Side-chain swaps in a minibinder against a Bifidobacterium DUF3168 protein

The target was a DUF3168 domain-containing protein from Bifidobacterium.

Target sequence: MGQLITSPDVCERLRLDLLGSARLMGVQLDAACTPLPQDMPTRLPFAWIRALGGTRRDLVIDETMITVGVYAATWATALDAARVAHAILLRLPYEHDALTSWKRIDALNLPYEDPDPDRPDLARISFTLTVTCKATVSSIPDTTSND

Starting binder sequence: DEELEELKEKVKEVVKAANERLKKLNLKKFNIEFLDLKQDGDTLYFTFKINDVIVIITYEDDEFEYELELEAEEEIYAAIRILFRELRKVLKGR

In silico complex, binder last:
Amino acid sequence: MGQLITSPDVCERLRLDLLGSARLMGVQLDAACTPLPQDMPTRLPFAWIRALGGTRRDLVIDETMITVGVYAATWATALDAARVAHAILLRLPYEHDALTSWKRIDALNLPYEDPDPDRPDLARISFTLTVTCKATVSSIPDTTSND
Amino acid sequence: DEELEELKEKVKEVVKAANERLKKLNLKKFNIEFLDLKQDGDTLYFTFKINDVIVIITYEDDEFEYELELEAEEEIYAAIRILFRELRKVLKGR
């Protein structure tokens, strides 16, 4: 019997917990992983979550570098939303009700101005994190010889 | 057994508290029902129904996992987090 140890979809797991916390707090915030939705400008403030790669440690622990870009109509709104999103994500390892068991989330770049040249009408504030979580372990099926 | 039946009664109170919290968050279109609780060794398996979606919540070693049988509306994940929080209150020390 073999085991597969696969990287979790960290961006999607972060998205679900970010949105979950926003809903529990009554915060207006939407989010997606790559690709950025075409209708994003109608869904502001909007967090775009992207993985920049990472490493696997101890066979079952993934460390992933994540960037989050928060779009809004104004710089003040983008900064406020980014500060809230940043705080939410940093708290996840201490949230006993998080959907994912986050081992550690560390801040790298604090929220900073990051204009999107393809969207000059919008403000974007970005930040980066290092995210540590448990990899997925599953069993490899033996065979499906009668297909 | 008697300990598992006592836990089932506590889960009914968990569901009541969770449904009340959903109403406060203006998520009142979601309703949680408790369906079943099973134990296999040190692992507990809770089965809930949130509207039309069956959710299985697994508890082992002070950690929760969840599994959805069908793709669901995004708001259902907030309901699952509420369930995790309320369940943890009755699972303390277990």
């Amino acid at each position: 019997m073999g085991q597969l140890i696969t990287s979790p979809d960290v961006c999607e797991r972060l998205r679900l917990d970010l949105l979950g916390s926003a809903r529990l707090m009554g915060v207006q915030l939407d989010a997606a992983c790559t690709p950025l939705p075409q209708d994003m400008p109608t869904r502001l403030p909007f967090a775009w979550i992207r993985a920049l790669g990472g490493t696997r440690r101890d066979l079952v622990i993934d460390e992933t570098m994540i960037t989050v870009g928060v779009y809004a109509a104004t710089w003040a709104t983008a900064l406020d939303a980014a500060r809230v999103a940043h705080a939410i994500l940093l708290r996840l390892p201490y949230e006993h009700d998080a959907l994912t068991s986050w081992k550690r989330i560390d801040a790298l770049n604090l929220p900073y101005e990051d204009p999107d040249p393809d969207r000059p009408d919008l403000a974007r504030i970005s930040f980066t994190l290092t995210v540590t979580c448990k990899a997925t372990v599953s069993s490899i099926p033996d065979t499906t010889s009668n297909d | 057994d008697e300990e598992l039946e006592e836990l089932k009664e506590k889960v009914k109170e968990v569901v009541k508290a969770a449904n009340e919290r959903l109403k406060k968050l203006n998520l009142k279109k979601f309703n949680i029902e408790f369906l079943d609780l099973k134990q296999d060794g040190d692992t507990l398996y809770f089965t809930f129904k949130i509207n039309d979606v069956i959710v299985i919540i697994t508890y082992e070693d002070d950690e929760f996992e969840y599994e959805l049988e069908l793709e669901a509306e995004e708001e259902i994940y907030a309901a699952i987090r509420i369930l995790f929080r309320e369940l943890r209150k009755v699972l303390k020390g277990r």

All structures here were modelled, so every effect on binding is a prediction rather than a measurement.

The first step made Arg81Ile and Arg88Lys in the binder's second helix, and predicted affinity fell sharply. Arg81 had formed salt bridges with target Asp17 and Asp97 and hydrogen bonds to their backbones and to Ser21. Isoleucine offered only packing, against target Gly20, Leu24, Asp97 and Leu99. Lys88 touched target His96 but lacked the arginine's hydrogen bond to its backbone. Either swap could have been responsible, and the starting design remained the incumbent.

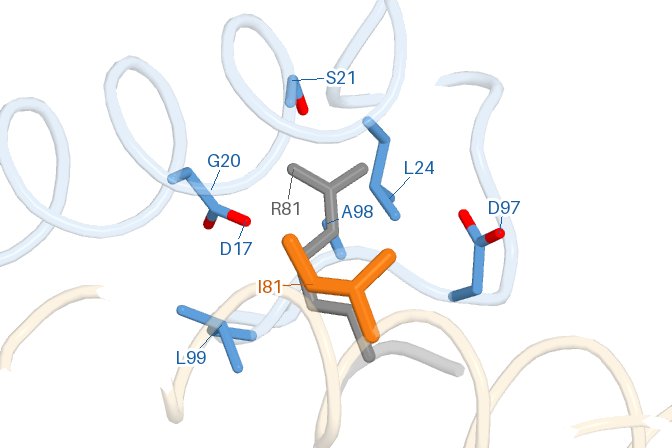
Arg81Ile near target Asp17, Ser21, Leu24, Asp97 and Leu99, with the old side chain gray, the new one orange and target residues blue. Only one of the repeated predictions is pictured each time, with dashes for its possible hydrogen bonds; the text counts only contacts that most of the models share.

For the variant with Glu75Leu and Arg88Asn, both in that helix, predicted binding strength shrank. Leu75 still lay against target Arg23 but could not replace the glutamate's salt bridge, while the short Asn88 scarcely reached target His96. Two polar links went at once, so the cost could not be assigned to either. Neither swap was kept.

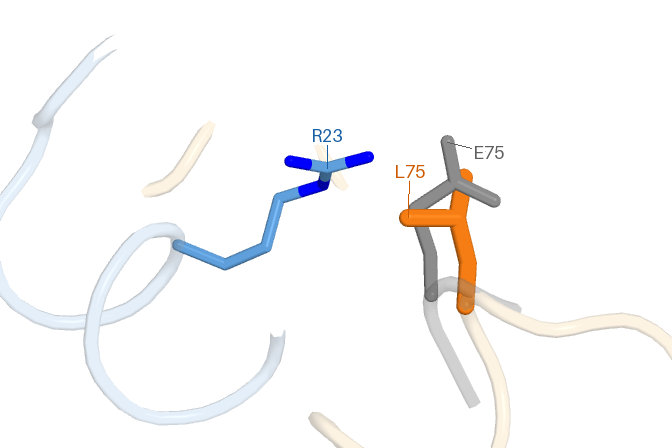
Glu75Leu beside target Arg23.

The predicted outcome for Leu25Trp with Glu75Asp was a wash against the incumbent. Trp25, in the first helix, rested on target Leu24 as leucine had, and Asp75 preserved the salt bridge to target Arg23. Binder Asn26 and Leu27 picked up contacts with Arg23, while binder Glu74 lost its packing on target Leu19. Both swapped positions apparently went on doing the same jobs, and the incumbent stood.

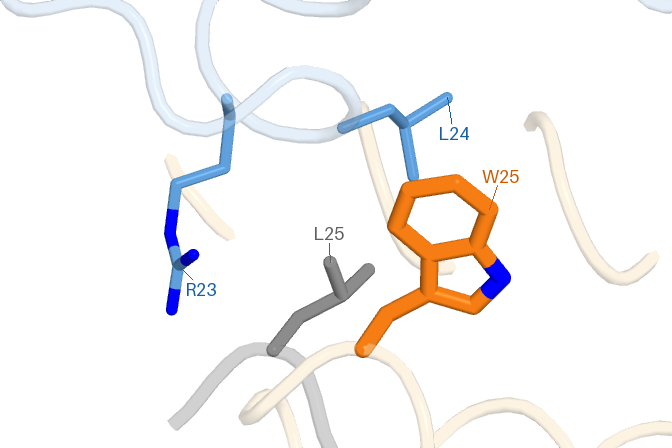
Leu25Trp beside target Arg23 and Leu24.

Given Glu63Gln and Phe84Ile, the binder was expected to bind worse. Position 63, on the fourth strand, only grazed the target before and after. Phe84, in the second helix, had covered target Asp97, Ala98 and Leu99, whereas isoleucine reached only Asp97. Losing the ring's broad coverage of that loop was the likelier cause, though it was not tested alone. The pair was dropped.

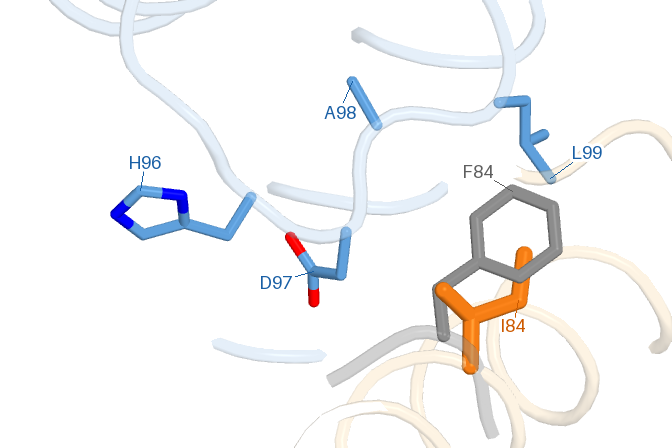
Phe84Ile against the target loop from His96 to Leu99.

With Phe64Ala and Glu74Asp, the binding outlook was likely neutral. Neither residue at strand position 64 made a lasting contact with the target. In the second helix, Asp74 reproduced the glutamate's salt bridge to target Arg15, its packing on Leu19 and its proximity to the like-charged Asp30. A shorter acid seemed adequate, but the incumbent was unchanged.

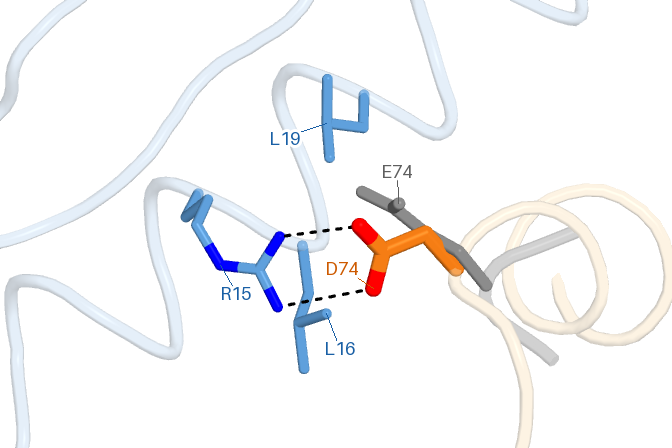
Glu74Asp near target Arg15, Leu16 and Leu19.

With Arg88Tyr alone, predicted affinity rose. Arginine had hydrogen-bonded to the backbone of target His96, while tyrosine both hydrogen-bonded to that residue and packed against it. A ring bearing a hydroxyl plausibly suited histidine, which is itself flat and polar. Elsewhere, binder Asn26 and Leu27 gained contacts with target Arg23 as Glu75 stopped packing there. This design became the incumbent.

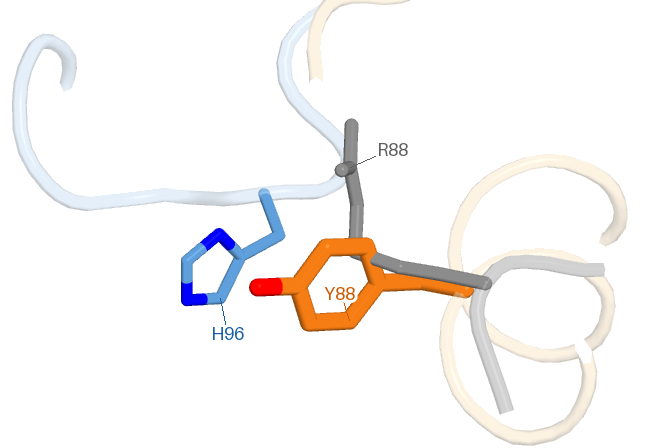
Arg88Tyr beside target His96.

For the variant adding Tyr66His and Ala78Ile, modelled binding strength grew. His66, on the fourth strand, lay against target Leu99 as tyrosine had. Ile78, in the second helix, kept the alanine's contact with target Arg23 and may have covered more of its hydrocarbon stem. Arg23 meanwhile lost its hydrogen bond with binder Asn26 and its salt bridge with binder Glu75, so the contacts did not clearly explain the gain. Both swaps were carried forward.

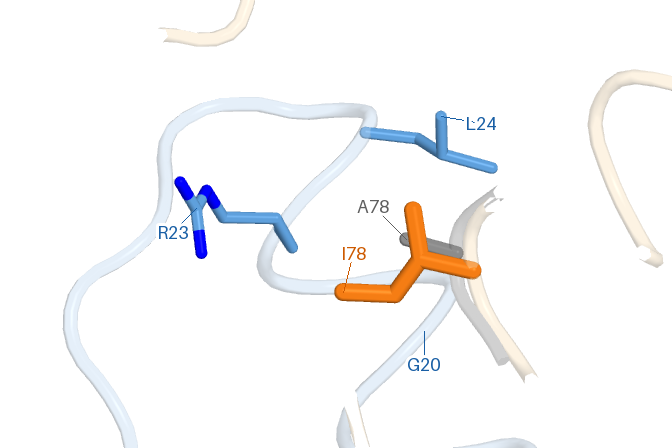
Ala78Ile near target Gly20, Arg23 and Leu24.

The computed result for Phe84Tyr, relative to the new incumbent, was a wash. Tyrosine covered target Asp97, Ala98 and Leu99 just as phenylalanine had, and its hydroxyl found no hydrogen-bond partner on the target. The shared ring appeared to do the work, and the swap was not adopted.

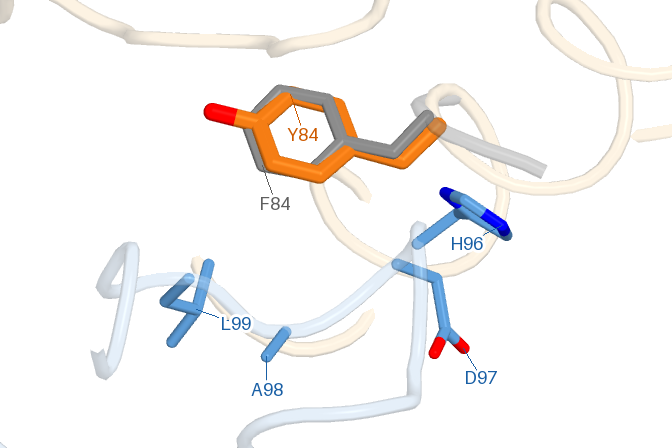
Phe84Tyr beside target His96, Asp97, Ala98 and Leu99.

Given Arg81Met, the binder was predicted to bind about as before. Methionine gave up all of the arginine's salt bridges and hydrogen bonds to target Asp17, Ser21 and Asp97, retaining only packing on Gly20, Leu24 and Leu99. Burying a charge costs hydration, so that network may have been worth less than it looked. The earlier loss with isoleucine might then have reflected its branched shape, the accompanying Arg88Lys or the different background. Arg81 stayed.

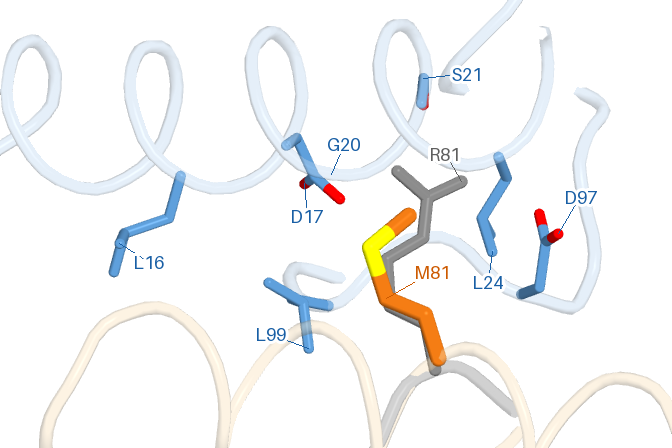
Arg81Met among target Asp17, Gly20, Ser21, Leu24, Asp97 and Leu99.

For Glu74Asp together with Phe84Tyr, the binding outlook was likely positive. Asp74 maintained the salt bridge to target Arg15, while Tyr84 packed on target Asp97 and Ala98 but no longer on Leu99. These contacts offered no obvious reason for an improvement. Each swap had appeared in a neutral step, Asp74 on an older background, so neither could take the credit alone. Both entered the incumbent.

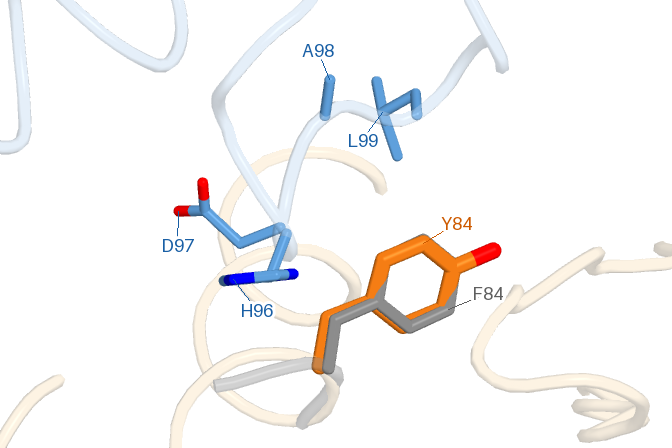
Phe84Tyr along the target loop from His96 to Leu99.

With Leu25Met and Arg85Lys, predicted affinity stayed about where it was. Met25 kept the backbone hydrogen bond that leucine now made to target Arg23, and added packing on Arg23 and Leu24. Lys85, in the second helix, preserved the salt bridge to target Asp97 but lost the arginine's contact with Leu24. Either positive side chain seemed able to serve Asp97, and the small packing changes may have cancelled. The incumbent held.

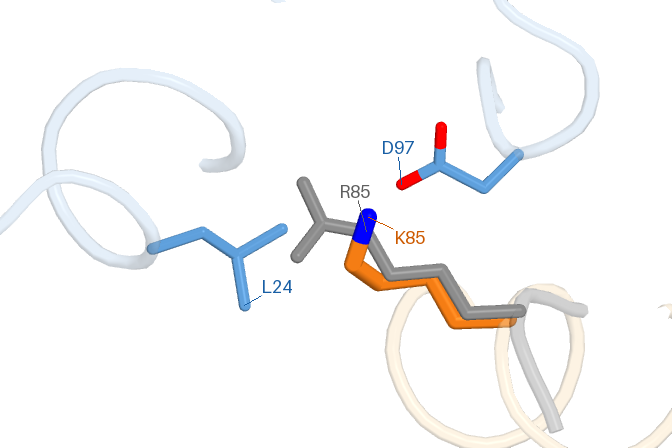
Arg85Lys near target Leu24 and Asp97.

For the variant with Asp74Met and Tyr84Phe, computed binding strength shrank. Met74 traded the salt bridge with target Arg15 for hydrophobic contact with Leu16 and Leu19, and Phe84 regained target Leu99. Since the two rings at 84 had been interchangeable when compared alone, the missing acid was the stronger suspect, though this step also undid the pairing that had helped. Both swaps were discarded.

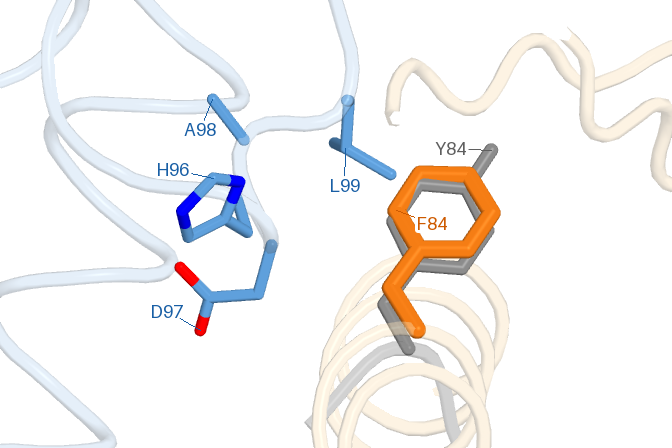
Tyr84Phe beside target His96, Asp97, Ala98 and Leu99.

The predicted outcome for Leu25Ala with Tyr88Gln was a loss. Ala25 retained the backbone hydrogen bond to target Arg23, which needs no particular side chain. Gln88 touched target His96 and hydrogen-bonded to its backbone, but had no ring to lay against it. Binder Arg81 also lost contact with target Leu24. The result fitted a preference for tyrosine at 88, although trimming position 25 could have contributed. The incumbent stayed.

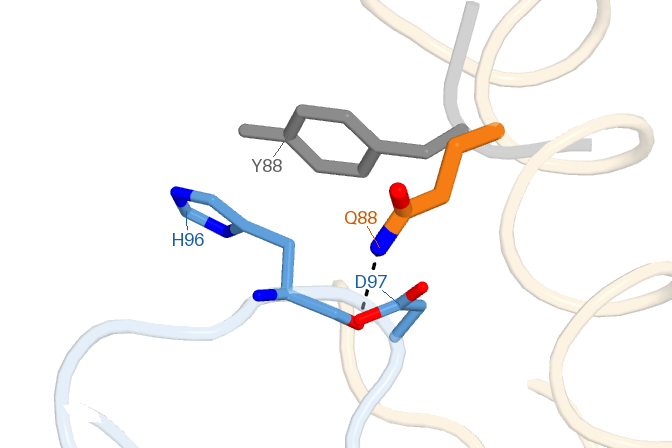
Tyr88Gln near target His96 and Asp97.

Given Tyr77Met in the second helix, the binder was expected to bind less well. Both side chains packed on target Leu16 and Leu99, so a change of partners did not account for it. A broad, rigid ring probably fitted those two leucines better than a slim, flexible chain. Tyr77 was retained.

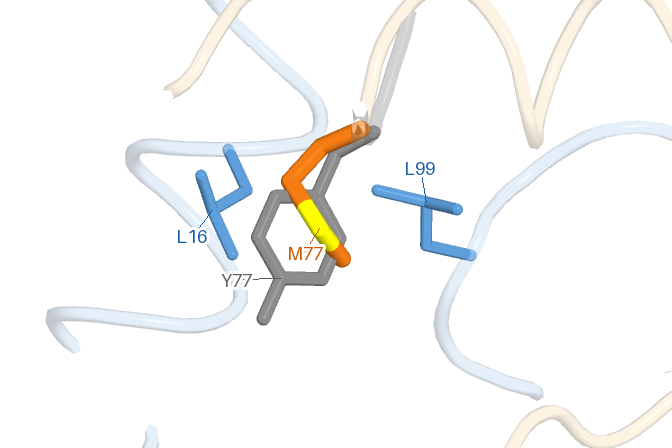
Tyr77Met against target Leu16 and Leu99.

With Leu25Lys, the binding outlook was likely negative. The backbone hydrogen bond to target Arg23 gave way to packing on target Leu24 and a hydrogen bond to its backbone. Uncharged tryptophan and methionine had been tolerated here in paired swaps, so placing a positive charge near Arg23 and the hydrophobic Leu24 may have been the problem. Leucine stayed.

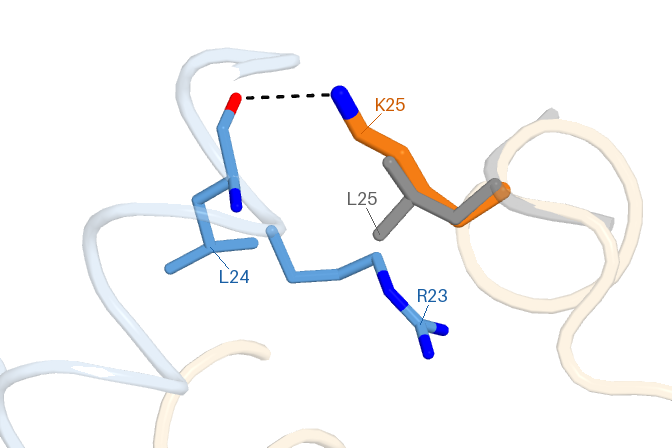
Leu25Lys beside target Arg23 and Leu24.

With Glu63His and Ile80Tyr, predicted affinity fell steeply. Glu63 had by now formed a salt bridge with target Lys134, whereas histidine made no persistent contact. Tyr80, in the second helix, still touched target Leu99, but its surroundings shifted. Binder Leu68 replaced His66 against Leu99, Tyr84 left target Ala98, and Tyr88 lost its hydrogen bond to target His96. That pattern suggested crowding by the larger ring, though its cost could not be separated from the lost salt bridge. Neither swap survived.

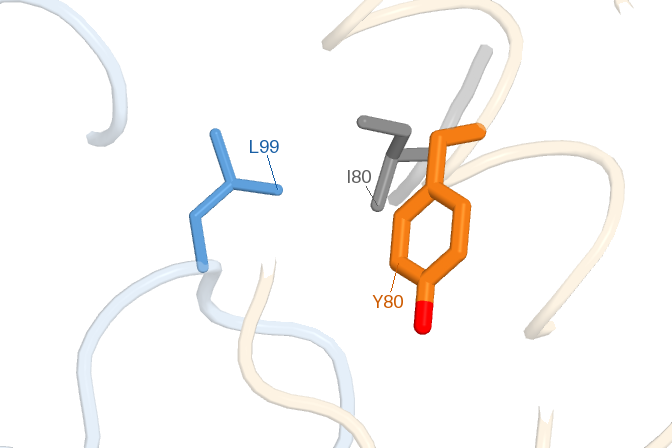
Ile80Tyr beside target Leu99.

For Arg81Met, tried again on the incumbent that now carried Asp74 and Tyr84, modelled binding strength was essentially unchanged. Methionine packed on target Asp17, Gly20, Leu24, Asp97 and Leu99 without any of the arginine's polar bonds, and binder Tyr77 lost contact with Leu99. This supported the idea that a long, unbranched side chain could suffice here, charged or not. Arg81 was kept.

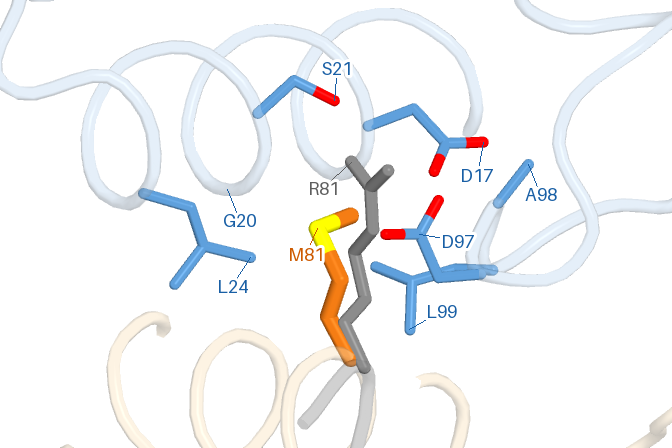
Arg81Met among target Asp17, Gly20, Leu24, Asp97 and Leu99.

The best design overall carried Tyr66His, Glu74Asp, Ala78Ile, Phe84Tyr and Arg88Tyr. It was predicted to bind far better than the start, with a confidently modelled interface.

Final binder sequence: DEELEELKEKVKEVVKAANERLKKLNLKKFNIEFLDLKQDGDTLYFTFKINDVIVIITYEDDEFEHELELEAEDEIYIAIRILYRELYKVLKGR

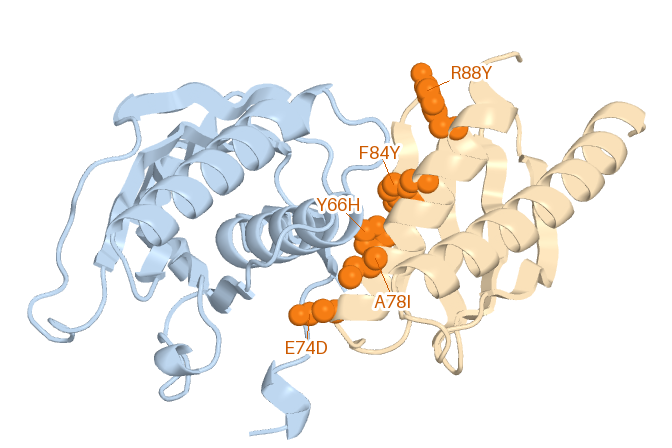
The final complex, with the target pale blue, the binder pale orange and side chains that differ from the start as orange spheres.

For this target, the predictions favored a binder whose second helix lay across the target's helical stretch from Arg15 to Leu24 and its loop from His96 to Leu99. They favored rings at three binder positions: tyrosine at 88 against His96, the only swap that helped by itself; tyrosine at 77 against Leu16 and Leu99; and tyrosine or phenylalanine at 84 over Asp97 and Ala98. Binder Ile80 and His66 completed the packing around target Leu99, while Ile78 and Ile82 met target Arg23 and Leu24.

The favored charges, judged from paired swaps, were an acid at binder position 74 for target Arg15, arginine or lysine at 85 for Asp97, and possibly glutamate at 63 for Lys134. Position 81 accepted either arginine or methionine, and position 25 seemed to suit a sizeable uncharged residue. The predictions argued most directly against lysine at 25 and methionine at 77. With less certainty, because each came with a second swap, they also disfavored tyrosine at 80, isoleucine at 81 or 84, methionine at 74, and lysine, asparagine or glutamine at 88.